The target was a methyltransferase domain-containing protein from Entamoeba, possibly just one domain of it. Its binding site combined helices, loops and strand residues, with hydrophobic side chains set among charged and polar ones.

Target sequence: MSYEGEGMSNLFYINDYKIIDKEVHRKNENYMIHIKTLSPDYRNIDDCIGRMLWEGEEILGNFMCNEFVEGKRILEVGAGVGYASFCCKGAKEIVISDYLDDILQLEQDNIELNKDVIPNVQSIKLDWFNVDLLSEKYDYIIGSEIFYTKELVDPLMKTISFLLKKNGKCLIVNNVLRYLNCEKEYYDAIQKYQLKAELIPLSEGNVCCTYNKFIITLN

Starting minibinder, 68 residues: MKTVRERLEEKYERLKRAGFALFREANPERAGADEDDEEDIDDMIRWLIRNEPYPFELLVHLRWFLRQ

A model of the two together, with the target as the first chain:
């Protein structure tokens, strides 16, 4: 097991978690949430991304504050700490998901930290390569920073196409630079799975540090 | 004629230099940190993340993209 490759570093890494407090501003209610997040002390910053609260997830959360969520089932894919899902107070059911066991434990910790304010959140392991076709579908599928690895785009977009309700909406916020690495695969998947998609740049004129908002629906 | 990649490289170098200036000011024992050494860059970025004095996320995304 190589520390250059991640294994041992991740195992011994990082008992330096912190809890940050965030005020969520929904139109009908303001409330506080608490997010356990990793503060990395070791090499390979890229391996810590899914365990930290990033700006893209906060932006996604802000968009969800303006969505009508009452009565809705919401799935967050690649949720990491799950901040954006905790912005969805009032939803019928909130499911946050990821794949790696330590991230899933972090998600469970965050569910426990916030259960007095948002009691209807659960965490599931979701393997984009092995989605159960009998799974119940969602009114919203949300995610941030999920476009960066070319090989994961097709399984992700297939998952979205299977799990989204006919009138559902998928909202994604993604850093432009990471998305550009998989732009071709994204458009290929939109066509392959017959999805309808809109890409909205969130900071026009800023060429290098902006986010895109993706709105994806079924045709 | 400058490409988008060349402009991003220039932006990365400017942000990296500014990040190291903050890092060295706060950590005088690291005055000798090498701006071209990947481990020293990692140290600087980790310090920025912990202390949040700078748009460290931009540095991380630029560095990642330019490695591709």
């Amino acid at each position: 097991m190589s520390y250059e490759g991640e294994g041992m570093s991740n195992l011994f890494y990082i008992n330096d978690y912190k809890i940050i407090d965030k005020e969520v501003h929904r139109k009908n209610e303001n409330y506080m949430i608490h997010i356990k997040t990793l503060s990395p002390d070791y090499r390979n910053i890229d391996d810590c991304i899914g365990r930290m609260l990033w700006e893209g997830e906060e932006i996604l959360g802000n968009f969800m504050c303006n969505e009508f969520v009452e009565g809705k089932r919401i799935l967050e894919v690649g949720a990491g700490v799950g901040y954006a899902s905790f912005c969805c107070k009032g939803a019928k059911e909130i499911v946050i998901s990821d794949y790696l066991d330590d991230i899933l434990q972090l998600e469970q910790d965050n569910i426990e930290l916030n259960k007095d304010v948002i009691p209807n959140v659960q965490s599931i392991k979701l393997d984009w390569f092995n989605v159960d076709l009998l799974s119940e579908k969602y009114d919203y599928i949300i995610g941030s920073e999920i476009f960066y690895t070319k090989e994961l785009v097709d399984p992700l977009m297939k998952t979205i196409s299977f799990l989204l309700k006919k009138n559902g909406k998928c909202l994604i916020v993604n850093n432009v630079l990471r998305y550009l690495n998989c732009e071709k695969e994204y458009y290929d998947a939109i066509q392959k799975y017959q999805l309808k998609a809109e890409l909205i740049p969130l900071s026009e004129g800023n060429v290098c540090c902006t986010y895109n908002k993706f709105i994806i629906t079924l045709n | 004629m400058k490409t988008v990649r060349e402009r991003l490289e220039e932006k990365y170098e400017r942000l990296k230099r500014a990040g190291f200036a903050l890092f060295r000011e706060a950590n005088p024992e690291r005055a000798g940190a090498d701006e071209d050494d990947e481990e020293d860059i990692d140290d600087m970025i980790r310090w920025l993340i912990r202390n949040e004095p700078y748009p460290f996320e931009l540095l991380v995304h630029l560095r990642w993209f330019l490695r591709q």

All structures here were computed, and each statement about binding rests on a predicted interface rather than a measurement.

At the start, the binder's third helix lay across target W54, L177 and R178. Its second helix met target P40, D41 and I45, and its first touched target L177. This sequence was the initial working design.

## Step 1: W64F

W64F, in the third helix, was predicted to weaken binding greatly. The tryptophan had rested against target Y148, R178 and N181, and with phenylalanine the binder could not be placed reliably. The smaller ring may have filled that space poorly in this arrangement.

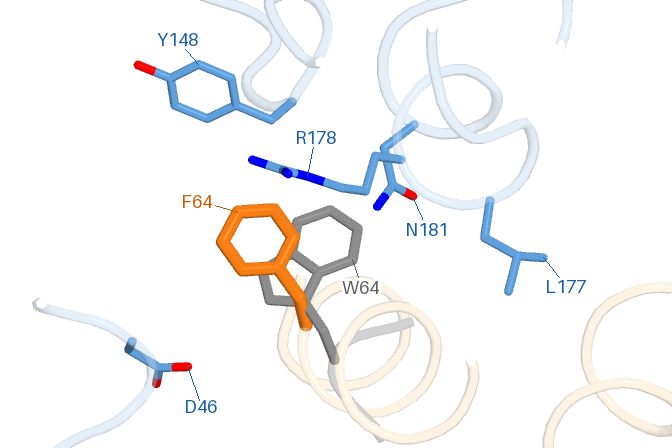
W64F, with the old side chain in gray, the new one in orange, and target residues including Y148, R178 and N181 in blue. Throughout, dashed lines are the polar contacts of just the one model drawn; a bond that most other predictions lack is treated as absent in the text.

## Step 2: I49W and E57Q

Together, I49W and E57Q scored below the working design. Binder I49, in the second helix, had touched target P40 and M52, while E57, in the third, lay against target W54 and hydrogen-bonded to the backbone of target E55. The new contacts were uncertain. Tryptophan may have been too bulky, but the two effects could not be separated.

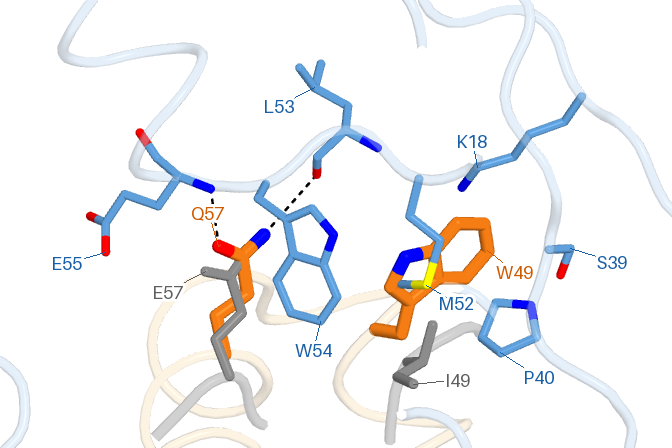
I49W and E57Q near target P40, M52, W54 and E55.

## Step 3: D42R

D42R, in the second helix, gave a large predicted loss. The aspartate had only grazed target N44 and I45, and the variant had no dependable placement. Such faint contacts did not explain the result.

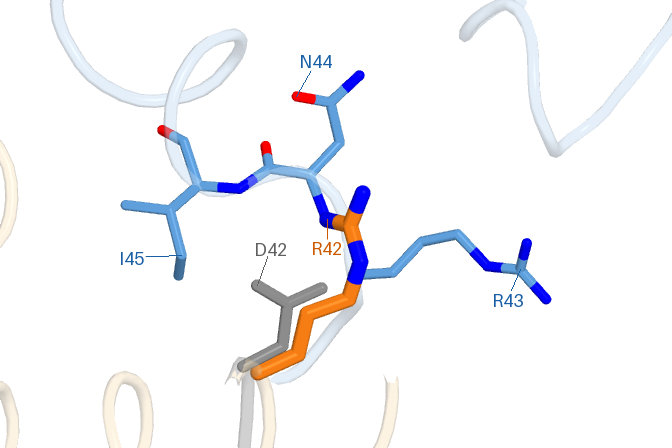
D42R, overlaid on the working design's placement, beside target R43, N44 and I45.

## Step 4: H61F

With H61F, the design was predicted to bind far more weakly. This third-helix histidine had sat against target N175 and R178, hydrogen-bonding to the arginine. Phenylalanine cannot make that bond, a plausible cause, although its own contacts were unresolved.

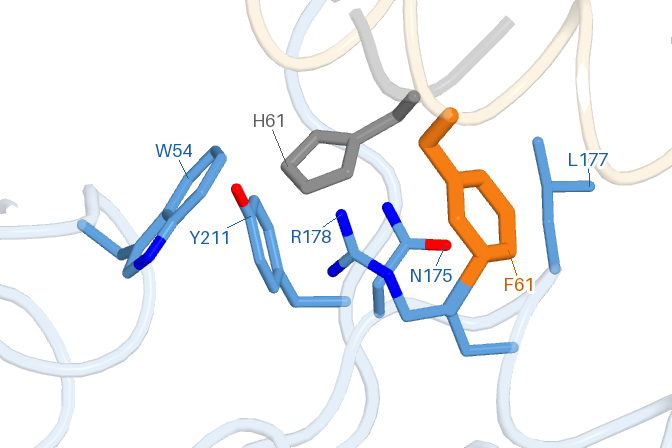
H61F among target W54, N175 and R178.

## Step 5: E52Y

E52Y was computed to be unfavorable. Binder E52, in the loop before the third helix, had no consistent target contact, and the variant's placement was uncertain, so the contacts offered no explanation.

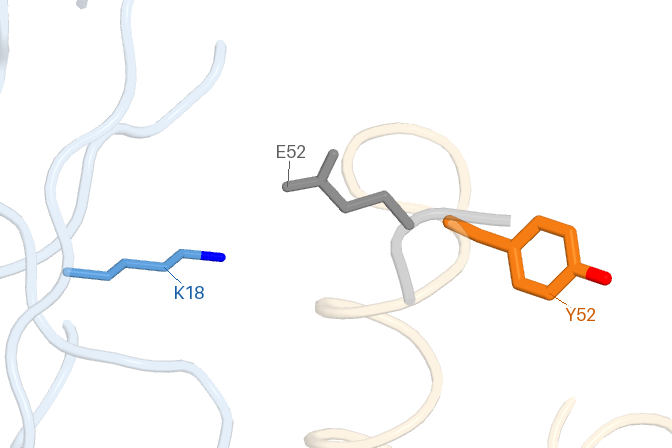
E52Y with target K18.

## Step 6: F65A

F65A brought a predicted loss. The phenylalanine, late in the third helix, had leaned on target L177. Alanine probably left that leucine less covered, though no reliable complex was available to confirm it.

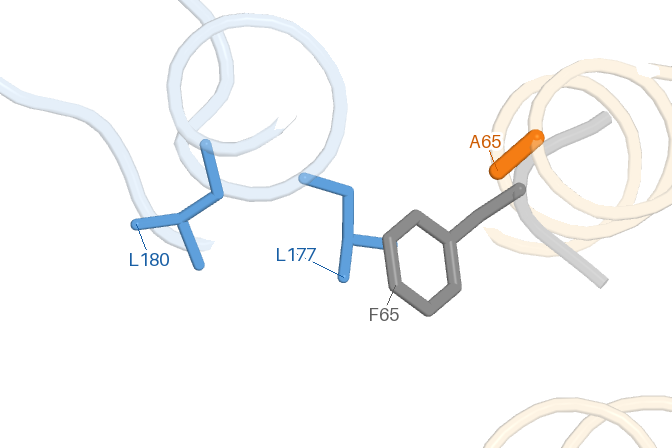
F65A beside target L177 and L180.

## Step 7: D42S

D42S scored far below the working design, again without a trustworthy placement. A small neutral residue had now fared as poorly as a long positive one. This suggested that the aspartate itself mattered, perhaps through its charge, despite its marginal contact with target N44 and I45.

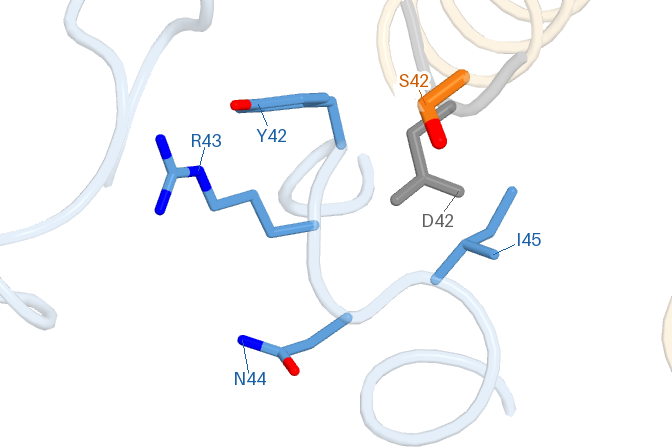
D42S near target Y42, R43, N44 and I45.

## Step 8: E52W and F65V

Combining E52W with F65V was predicted to weaken binding sharply. One change put a large ring in the loop, and the other shortened the side chain that had met target L177. The new geometry was unclear, and either change could have contributed.

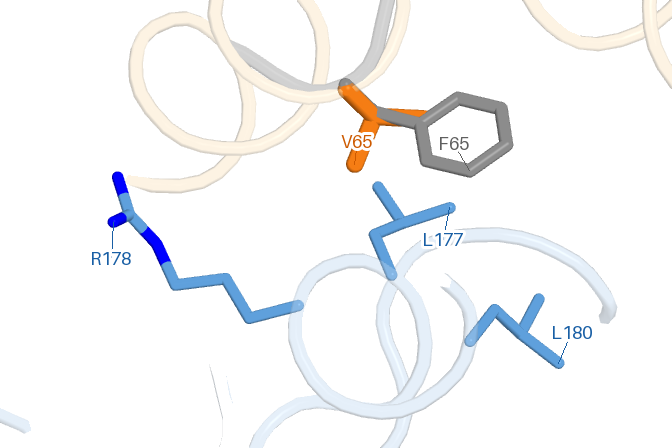
F65V, superimposed on the working design's placement, near target L177, R178 and L180.

## Step 9: L58Q

L58Q, in the third helix, was predicted to strengthen binding. Leucine had only brushed target C208 and C209, whereas glutamine settled against both. Its longer, polar side chain may have suited this target loop better. L58Q was carried into the working design.

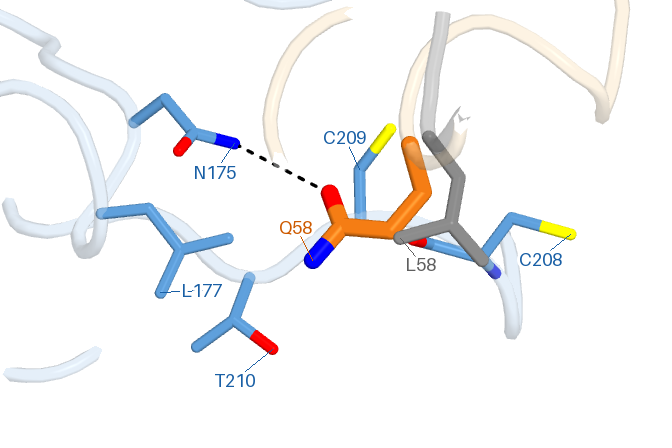
L58Q beside target C208, C209 and T210.

## Step 10: H61W and W64F

The pair H61W and W64F was computed to be highly unfavorable. In the new working design, binder H61 touched target W54 and N175 and hydrogen-bonded to target R178, while binder W64 met target D46, Y148, R178 and N181. The variant could not be positioned with confidence. Replacing both neighbors of that arginine may have disrupted the fit around it.

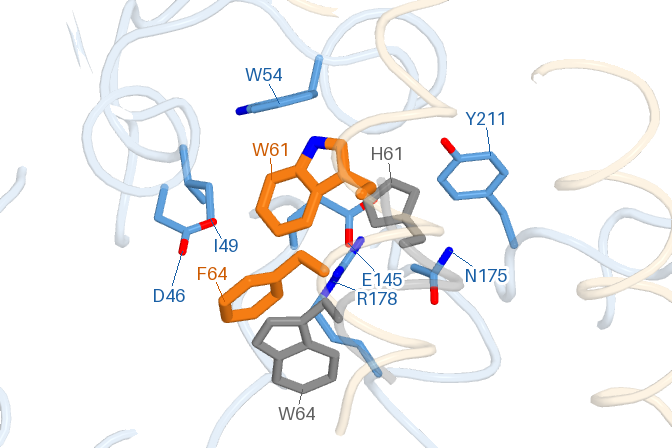
H61W and W64F with target D46, W54, N175 and R178.

## Step 11: W64F

W64F alone, now in the presence of Q58, produced a large predicted loss. No dependable arrangement replaced the tryptophan's contacts, which stretched from target D46 to N181. Q58 was evidently not enough to accommodate the smaller ring.

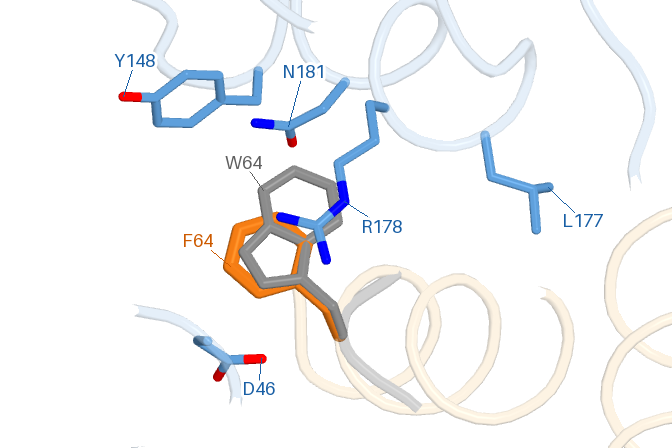
W64F, overlaid on the working design's placement, among target D46, Y148, R178 and N181.

## Step 12: L62F

The L62F variant was predicted to bind much more weakly. This third-helix leucine had nestled against target L177. A larger, rigid ring may have crowded the spot, but its position was unresolved.

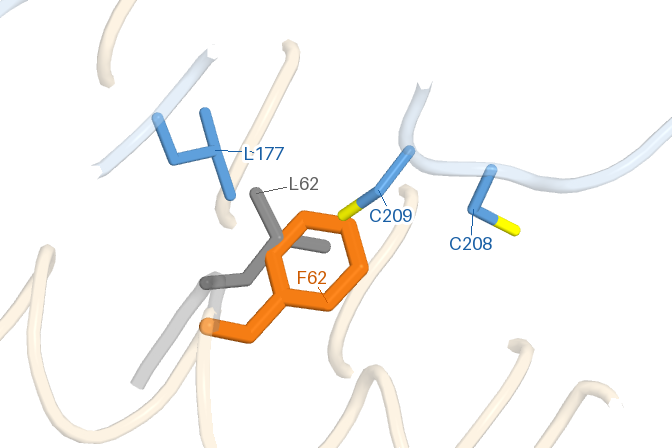
L62F near target L177, C208 and C209.

## Step 13: P53I and W64F

P53I with W64F produced a large predicted gain. The binder shifted on the target, and F64 lay against target L177, R178 and N181, giving up the tryptophan's contacts with target D46 and Y148. The first helix became more involved: R5 met target L180, L8 reached target V176, and K11 hydrogen-bonded to the backbone of target C208. In the second helix, binder I45 and R46 lost their hold on target I45, and R46 also left target D41.

Neither proline nor isoleucine at loop position 53 touched the target consistently, yet P53I was the only difference from step 11. Proline restricts the backbone, so removing it may have let the helices settle in a way that suited F64. P53I was never tested with W64 retained. Both changes entered the working design.

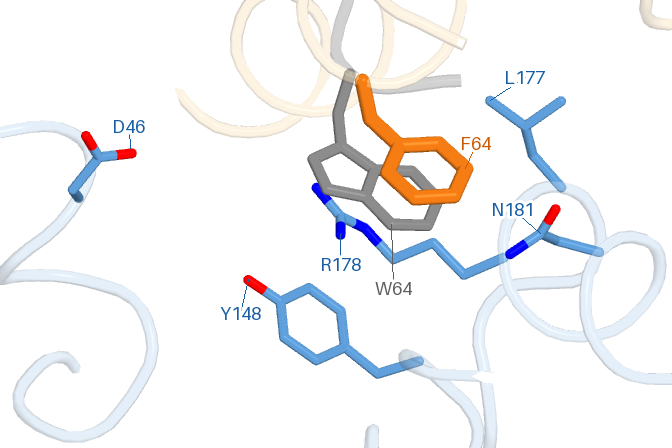
W64F with target D46, Y148, L177, R178 and N181.

## Step 14: L8Y and E57A

L8Y and E57A together scored far below the working design. Binder Y8 kept contact with target V176 and hydrogen-bonded to target T210, but left target L177. Binder E57 had touched target M52, W54, E55 and V207, whereas alanine retained only W54 and lost the bond to the E55 backbone. The K11 bond to target C208 also vanished, as did the contacts of binder P55 with target V207 and binder F64 with target L177. Either change might have caused this wider loosening.

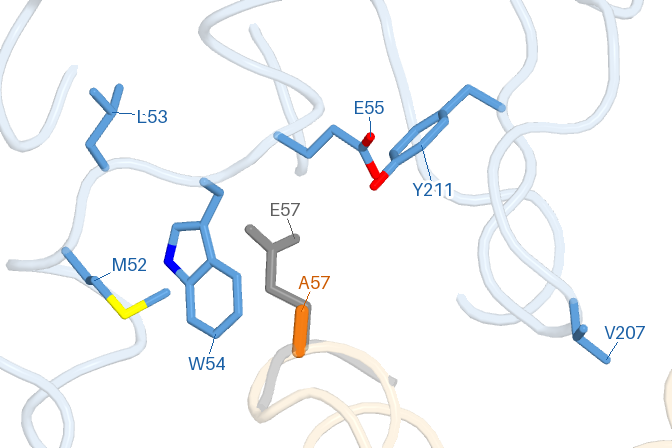
E57A beside target M52, W54, E55 and V207.

## Step 15: I45V

I45V left predicted binding about the same. Binder I45 now only skimmed target I45, and valine made no lasting contact, so there was probably little to lose. The change was not kept.

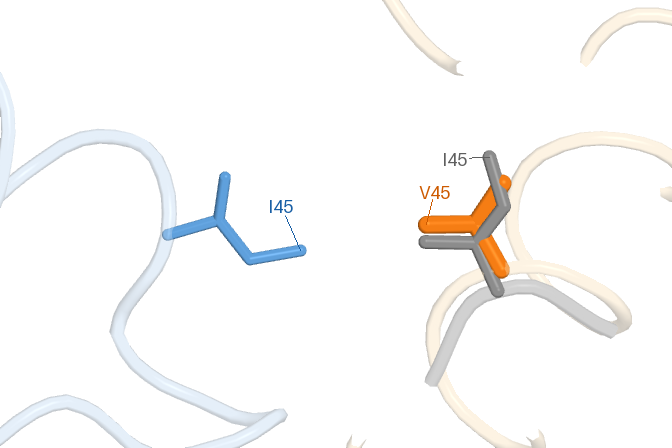
Binder change I45V next to target I45.

## Step 16: E57Q

E57Q was computed to be roughly neutral. Glutamine preserved the contacts with target M52, W54 and V207 and the bond to the target E55 backbone, adding another to the backbone of target L53. Reach and hydrogen bonding therefore seemed more important here than charge. The working design retained E57.

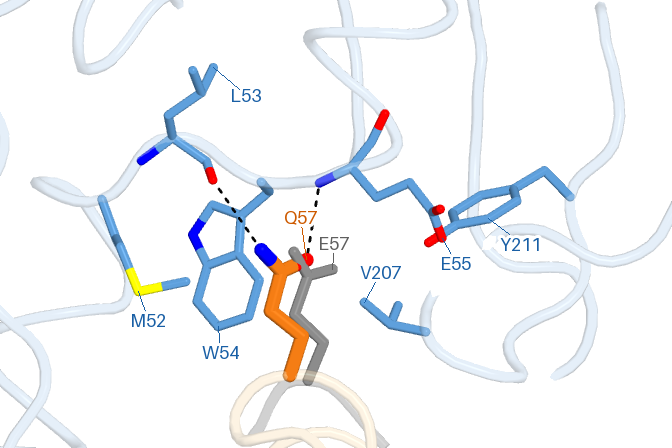
E57Q among target M52, L53, W54, E55 and V207.

## Step 17: R63Q and F65Y

R63Q with F65Y scored about level with the working design. In the third helix, Q63 lost the arginine's salt bridge to target D46 and most of its contact with target I45, while Y65 still covered target L177. The salt bridge appeared dispensable, unless the tyrosine compensated for it. Neither change was adopted.

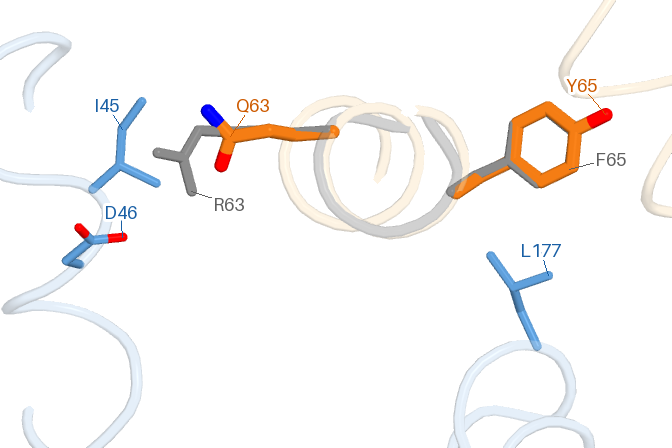
R63Q and F65Y with target I45, D46 and L177.

## Step 18: F56Y and F64Y

F56Y and F64Y, both in the third helix, were predicted to weaken binding. Binder Y56 kept target P40, C48 and M52, gained target D41 and a hydrogen bond to target N44, but lost target I45. Binder Y64 hydrogen-bonded to target N181 and the backbone of target Y148, but lost target L177. Elsewhere, binder R46 formed a salt bridge with target D46, and binder V60 reached target C48. The added polar bonds may not have repaid the lost hydrophobic contact and the cost of stripping water from two hydroxyls. The pair was dropped, its separate effects unknown.

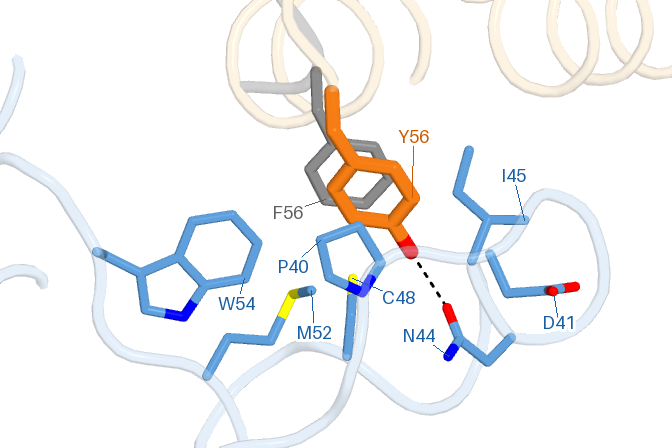
F56Y near target P40, N44, I45, C48 and M52.

## The resulting design

The best design was that of step 13, carrying P53I, L58Q and W64F. It was predicted to bind far more tightly than the start, through a confidently modelled interface.

Final sequence: MKTVRERLEEKYERLKRAGFALFREANPERAGADEDDEEDIDDMIRWLIRNEIYPFEQLVHLRFFLRQ

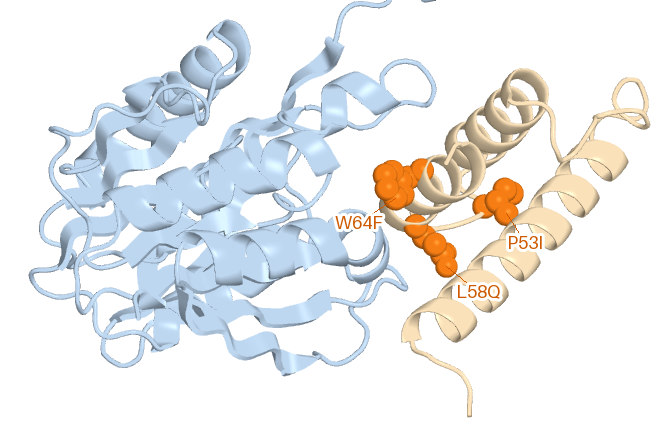
The final complex, with the target in pale blue, the binder in pale orange, and the side chains changed by P53I, L58Q and W64F as orange spheres.

The predictions favored a binder whose third helix carried the interface with two hydrophobic groups: F56 and V60 against the target patch around I45, M52 and W54, and F64 and F65 against target L177. Between them, they favored polar side chains: glutamate or glutamine at 57 to reach the target backbone, glutamine at 58 beside target C208, and histidine at 61 to hydrogen-bond with target N175 and R178. The first helix extended the interface, with L8 on target V176 and L177 and salt bridges from R5 and K11 to target E183 and E204.

Phenylalanine at 64 was favored only alongside isoleucine at 53. On the earlier designs, the predictions disfavored replacing binder D42, placing large aromatic residues at 52, 61 or 62, and shrinking F65. On the final one, they disfavored L8Y with E57A, and paired tyrosines at 56 and 64 despite the extra hydrogen bonds.